Interviewer: The target is a bacterial N-acetyltransferase domain-containing protein.

Target sequence: MTVEYTVIEKVPSAEAFCHLRVAAGMSPRPLEGARAGLPHSCYGVHILWQETPIAMGRIVGDGAINFDIVDVAVDPAHQGKGLGRLVMEKLVAWLDANAFDGAYVTLVADVPELYAKFGFESVRPESEGMARVWRTRSR

Starting binder sequence: DAEEAALALFPSINDDARVERVREDEDGNAVGIARYRKDGKYYVLAARYFPNGTIRFKIYPDLTEEESEEIVEELIERYQ

Structure prediction before any mutation:
């Protein structure tokens, strides 16, 4: 059956963002954290199906020389249609237009094959990726 | 640049996508029409590109070659 998508070059709403992370099998983020953080994105894109966001990705960073690609997600029901590649194409196009020459762009890949198509490589053996989940007391 | 932006979408969907035609809708927005083959079936893509960067696109899946040709012709006639 015919399927129709709408690509929008903005971050989704905080509510849609949180829902899509969970639908895509990613760890959840608190809604208040999403509300505070999403407006600080350098760039974002999401894809609607029947007015529901079902794919997204965004760039955070200093706007010039250091960036992270985060929150690349596609709802499992809509996978296999090239939407993850489309999201990445939009993110890379924004970097091509906005990043200074020599800018460093990182990501943590759960699907390395997708990102390798765009020239991303392991930082090993020269470096390691390192991560920590920050835990704080309620404020 | 609208035509170039319109054509960038299709390889993201499928590497084998070939542009059949670029037309315009009633409001002058670019409309790209492409076709590809996957797993022995034909697929038609139609994408509309808006000035604010919004793209709306349709995928017509699981077609015979004849069906795909008919849909491409219909889309070409629908737009300028």
């Amino acid at each position: 059956m015919t399927v129709e998508y709408t690509v929008i070059e903005k971050v989704p709403s905080a509510e849609a963002f949180c829902h899509l992370r969970v639908a895509a099998g990613m760890s959840p983020r608190p809604l208040e954290g999403a509300r505070a953080g999403l407006p600080h994105s350098c760039y974002g894109v999401h894809i609607l199906w029947q007015e529901t966001p079902i794919a997204m990705g965004r760039i955070v960073g200093d706007g010039a020389i250091n960036f992270d690609i985060v929150d690349v997600a596609v709802d499992p029901a809509h996978q296999g249609k090239g939407l993850g590649r489309l999201v990445m194409e939009k993110l890379v196009a924004w970097l091509d237009a906005n990043a200074f020459d020599g800018a460093y762009v990182t990501l943590v890949a759960d699907v390395p094959e997708l990102y390798a198509k765009f020239g991303f490589e392991s930082v090993r053996p020269e470096s390691e990726g390192m991560a920590r989940v920050w835990r704080t007391r309620s404020r | 640049d609208a035509e170039e932006a319109a054509l960038a979408l299709f390889p993201s969907i499928n590497d084998d996508a070939r542009v059949e035609r670029v037309r315009e809708d009633e409001d002058g927005n670019a409309v790209g029409i492409a076709r590809y083959r996957k797993d022995g079936k034909y697929y038609v893509l139609a994408a509309r590109y808006f000035p604010n960067g919004t793209i709306r696109f349709k995928i017509y899946p699981d077609l015979t070659e004849e069906e795909s040709e008919e849909i491409v012709e219909e889309l070409i006639e629908r737009y300028q």

Designer: All the structures and binding effects here come from computation, not measurement.

Interviewer: Is the binder likely to gain or lose affinity with P11G and P61E?

Designer: Likely to gain, so this becomes the working design. Loop residue P61 only rested against target M1, whereas E61 forms a backbone hydrogen bond with it and a salt bridge with target K81. Glutamate offers a charge and a backbone NH, both absent in proline. In the first helix, P11's backbone bonded to target R85, which G11 only grazes. E61 looks the likelier contributor, but the replacements come together.

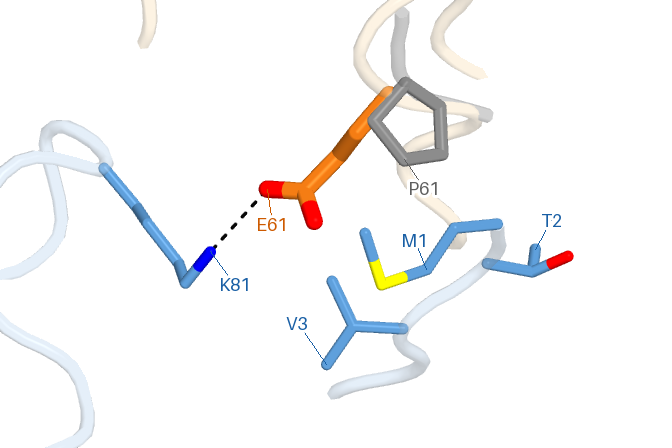
P61E with target M1, T2, V3 and K81, showing the old side chain in gray, the new in orange and the target in blue. Throughout, dashed lines are the polar contacts of just the one model drawn; some don't hold up in repeat predictions, and the text doesn't count them.

Interviewer: Does D1S make a better or a worse binder?

Designer: A better one, by prediction, and it joins the working design. Neither residue at this free end holds onto the target. Binder A8 now meets target E89, but any link is indirect.

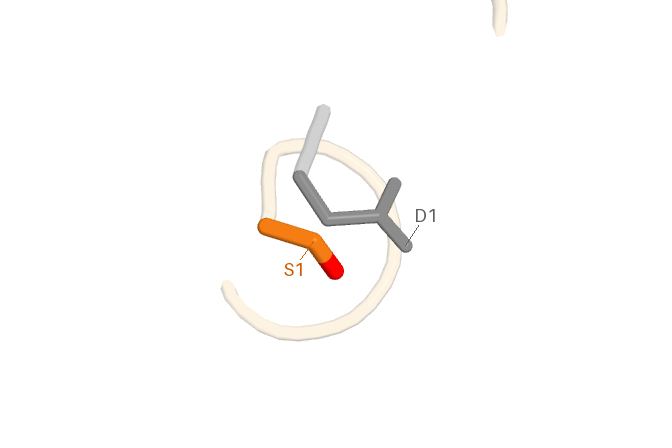
D1S, with no target residue near enough to draw.

Interviewer: What is the binding consequence of I13A?

Designer: Greatly reduced binding in the model. I13, in the first helix, only brushes target K81, G82 and L83, and alanine loses even that. Binder G11 and D15 lose their bonds to target R85, and S12 leaves target L86, though I59 gains contact with target Y5. I infer that isoleucine's bulk helps position the helix.

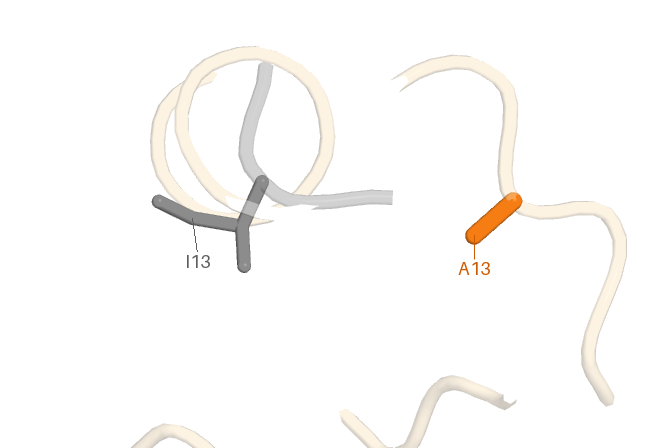
I13A, with the old binder laid onto the new pose and no target residue close enough to show.

Interviewer: How do F57V and K58I change affinity?

Designer: The prediction is that they lower it. Both sit in the binder's fourth strand, which pairs with a target strand. F57 lies against target Y5, V7 and L86, while valine keeps only the backbone bond to Y5. I58 retains lysine's contact with target E4 and adds T2. Losing the ring is the plausible cost, though it isn't isolated here.

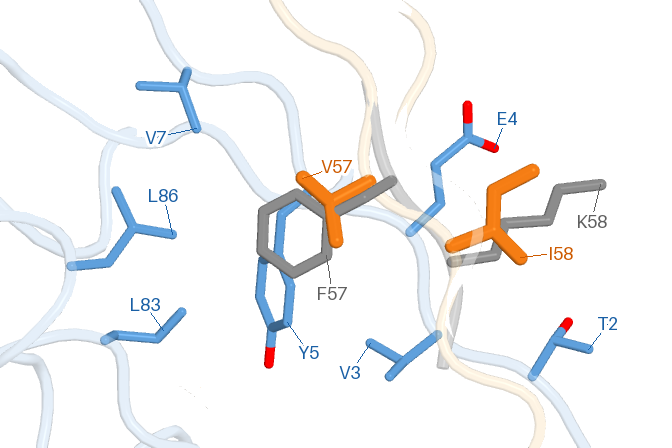
F57V and K58I with target T2, E4, Y5, V7 and L86.

Interviewer: Are F57Y and K58L deleterious to binding?

Designer: Yes, severely so in the prediction. Y57 keeps target Y5 and L86, trades V7 for L83, and hydrogen-bonds to the backbone of target K81. L58 touches target E4 as lysine did. Meanwhile, binder G11 and S12 lose target R85, and A8 loses E89. Accommodating the hydroxyl may displace the helix.

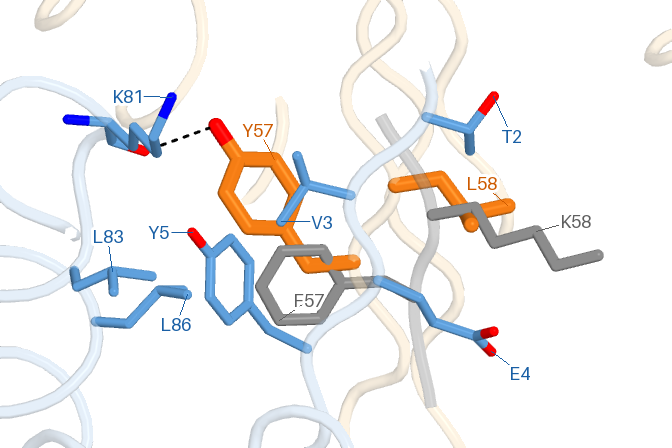
F57Y and K58L with target E4, Y5, K81, L83 and L86.

Interviewer: Is A5V likely to gain or lose affinity?

Designer: Likely neither, and alanine stays. This first-helix position goes from no steady contact to skimming target K90, apparently too little to matter.

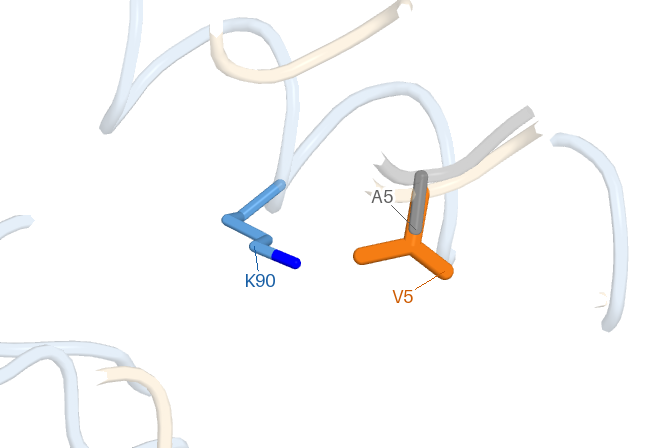
A5V beside target K90.

Interviewer: Would R37K give a better or a worse binder?

Designer: A comparable one is expected, so the working design keeps arginine. The replacement preserves a positive charge in the second strand, and neither side chain engages the target.

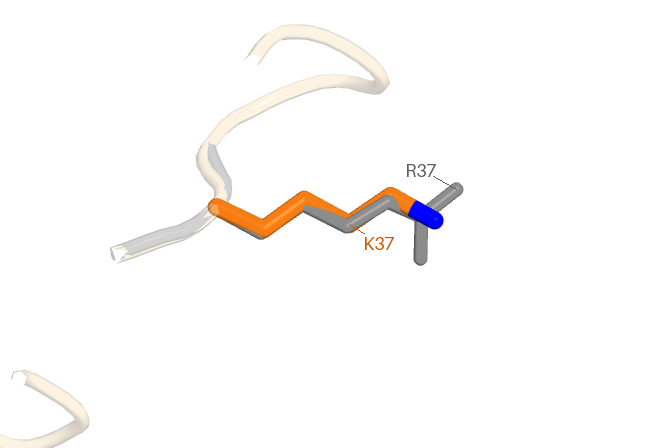
R37K, with no target residue within drawing range.

Interviewer: What does L9D mean for binding?

Designer: Reduced binding is predicted. L9, in the first helix, nestles against target L86. Aspartate still touches it and adds a salt bridge to target K90. Binder I59 gains target Y5, but F57 no longer rests on it and K58 loses target E4. The charge pair seems poor compensation for a hydrophobic partner beside L86.

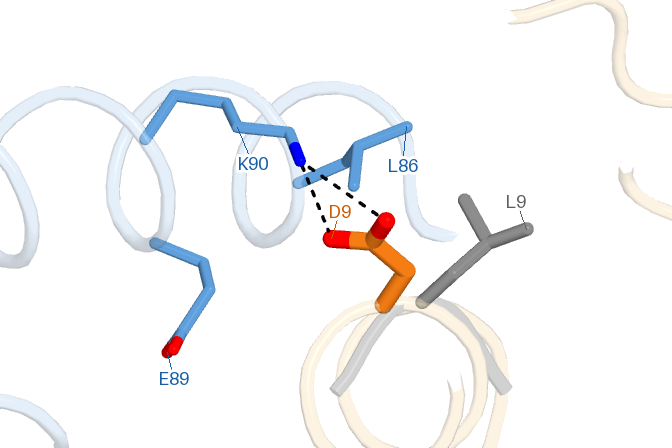
L9D with target L86, E89 and K90.

Interviewer: How do F57N and I59F affect affinity?

Designer: They probably lower it sharply, and no reliable bound arrangement emerges. F57 and I59 made backbone bonds and side-chain contacts with target Y5 and V3, respectively. Asparagine is small and polar for a hydrophobic site, and phenylalanine may crowd V3, but I can't separate their effects.

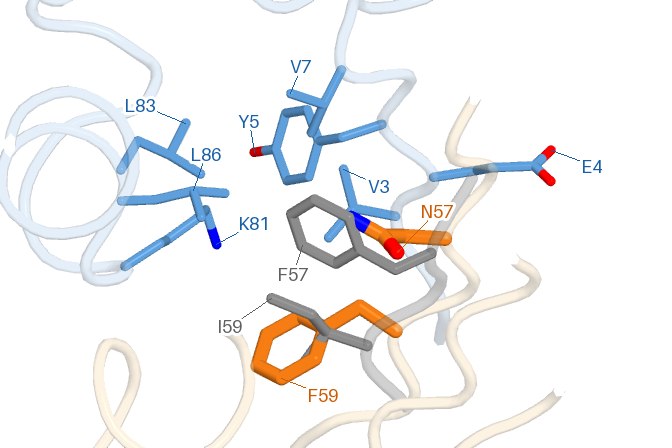
F57N and I59F laid onto the earlier design's pose, with target V3, Y5, V7 and L86.

Interviewer: Are the binder replacements E4R and R56H deleterious?

Designer: No, they are predicted to be advantageous, and both enter the working design. Position 4, in the first helix, has no steady target contact either way. In the fourth strand, H56 leans on target T6 as arginine did. The new feature is a salt bridge from binder K58 to the target's E4. That may help, but neither replacement can be credited alone.

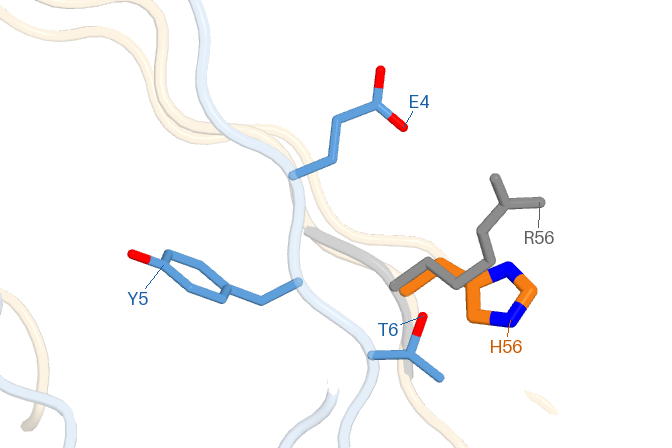
R56H with target E4, Y5 and T6.

Interviewer: Is S12D likely to gain or lose affinity?

Designer: Likely to lose a great deal. S12, in the first helix, fits against target R85 and L86. Aspartate holds neither, and binder D15 loses its salt bridge to R85, although F57 and I59 pick up target L83 and Y5. Even near an arginine, this spot seems too snug for a larger, charged group.

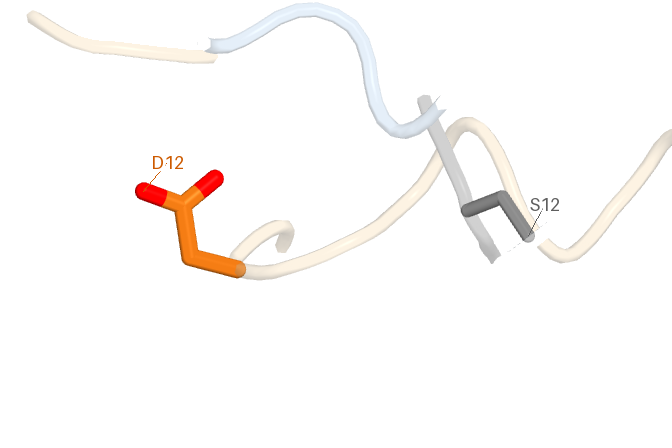
S12D, with the old binder laid onto the new pose and no target residue near enough to draw.

Interviewer: Does S12D together with F57I make a better or a worse binder?

Designer: A much worse one, as modelled. D12 touches target R85 but not L86, and binder G11 and D15 lose their bonds to R85. I57 keeps target Y5, which I59 also reaches, but gives up V7 and L86. Both helix and strand appear to lose grip.

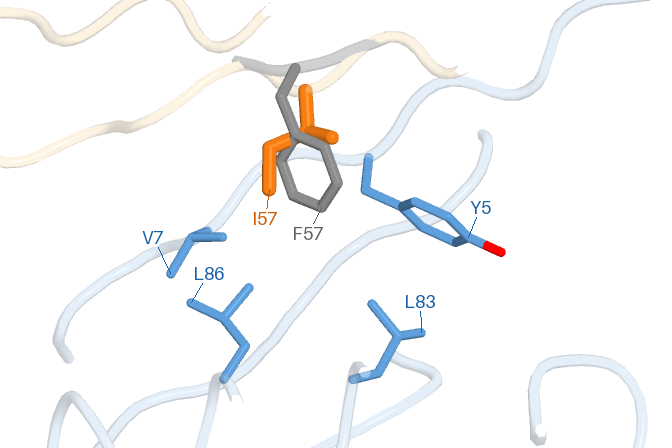
F57I in the S12D variant, with target Y5, V7, L83 and L86.

Interviewer: What is the binding consequence of F57Y alone?

Designer: Greatly reduced binding is predicted, with no trustworthy pose to compare against phenylalanine's contacts. So tyrosine does harm without K58L. Presumably the hydrophobic site around target Y5, V7 and L86 tolerates the added hydroxyl poorly.

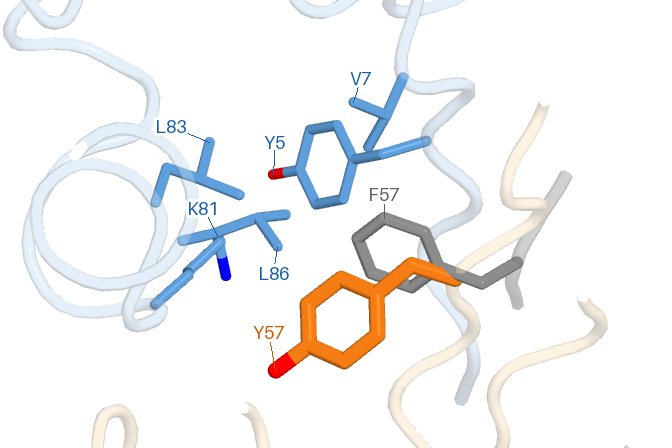
F57Y with target Y5, V7, K81, L83 and L86.

Interviewer: How does F57I alone change affinity?

Designer: It probably lowers it. Isoleucine preserves the backbone bond and side-chain contact with target Y5 but falls short of V7 and L86. Being hydrophobic seems insufficient without the ring's reach.

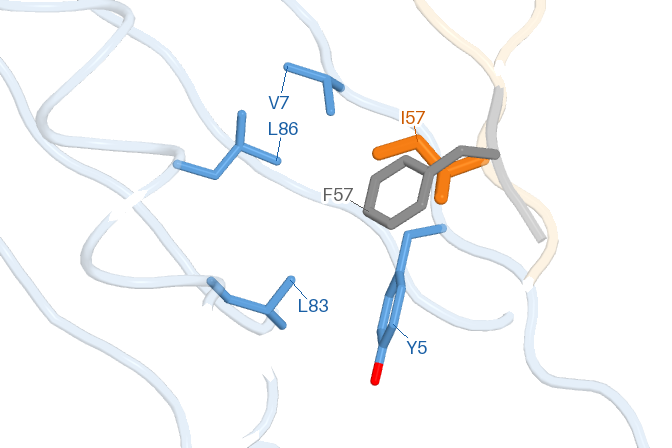
F57I with target Y5, V7, L83 and L86.

Interviewer: Is R35I combined with F57I deleterious?

Designer: Yes, by prediction. Position 35, in the second strand, stays clear of the target with either residue, and I57 again misses target V7 and L86. Binder E61 gains contact with target V3, yet the outcome resembles F57I alone.

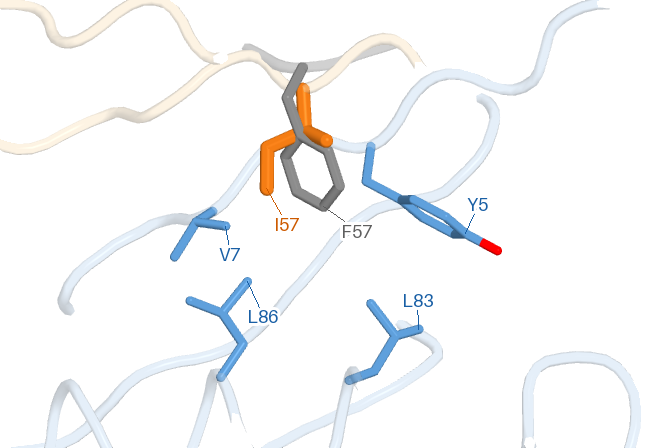
F57I in the R35I variant, with target Y5, V7, L83 and L86.

Interviewer: Are S12D and L63E likely to gain or lose affinity?

Designer: Likely to lose heavily, with no dependable pose. Loop residue L63 had no steady target contact, whereas S12 sat against target R85 and L86. S12D was already very damaging alone, so this step says little about L63E.

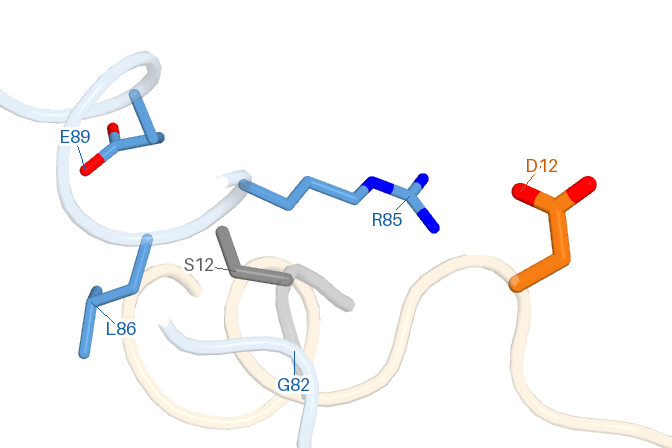
S12D, with the variant laid onto the earlier design's pose beside target G82, R85, L86 and E89.

Interviewer: Do A5V and A17L give a better or a worse binder?

Designer: A worse one is expected. V5 now grazes target L86, and loop position 17 stays out of contact. The helix seems to shift: binder A8 gains target R85 and L86, L9 moves from L86 to G82, and S12 loses both partners. A5V was neutral earlier, which points toward A17L or the combination, though the contacts don't reveal how.

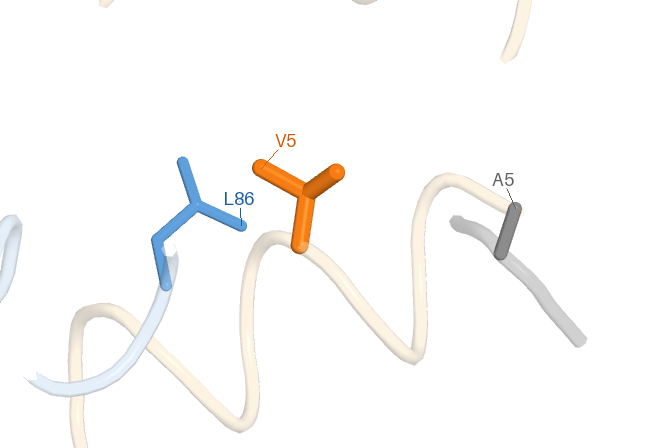
A5V beside target L86, with the old binder laid onto the new pose.

Interviewer: Which design comes out best overall?

Designer: The working design carrying D1S, E4R, P11G, R56H and P61E. It is predicted to bind far better than the start, with a confidently modelled interface.

Its sequence: SAERAALALFGSINDDARVERVREDEDGNAVGIARYRKDGKYYVLAARYFPNGTIHFKIYEDLTEEESEEIVEELIERYQ

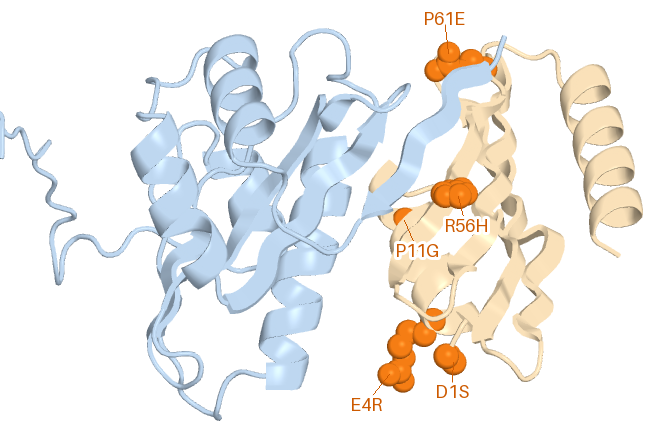
The whole final complex, with the target pale blue, the binder pale orange and side chains that differ from the start as orange spheres.

Interviewer: What does this target want from a binder?

Designer: The predictions favor a strand and a helix working together. Binder I55, F57, I59 and E61 make backbone bonds to target V7, Y5, V3 and M1. Position 57 wants phenylalanine, which spans target Y5, V7 and L86, flanked by hydrophobic side chains at 55 and 59. Binder K58 and E61 supply opposite charges for target E4 and K81, while K38 bonds to the backbone of target G80.

On the helix, the models prefer leucine at 9 against target L86, a small serine at 12 and isoleucine's bulk at 13, with the G11 backbone and nearby D15 holding target R85. They argue against aspartate at 9 or 12, alanine at 13, and smaller or more polar residues at 57, even when a replacement brings a new hydrogen bond or salt bridge.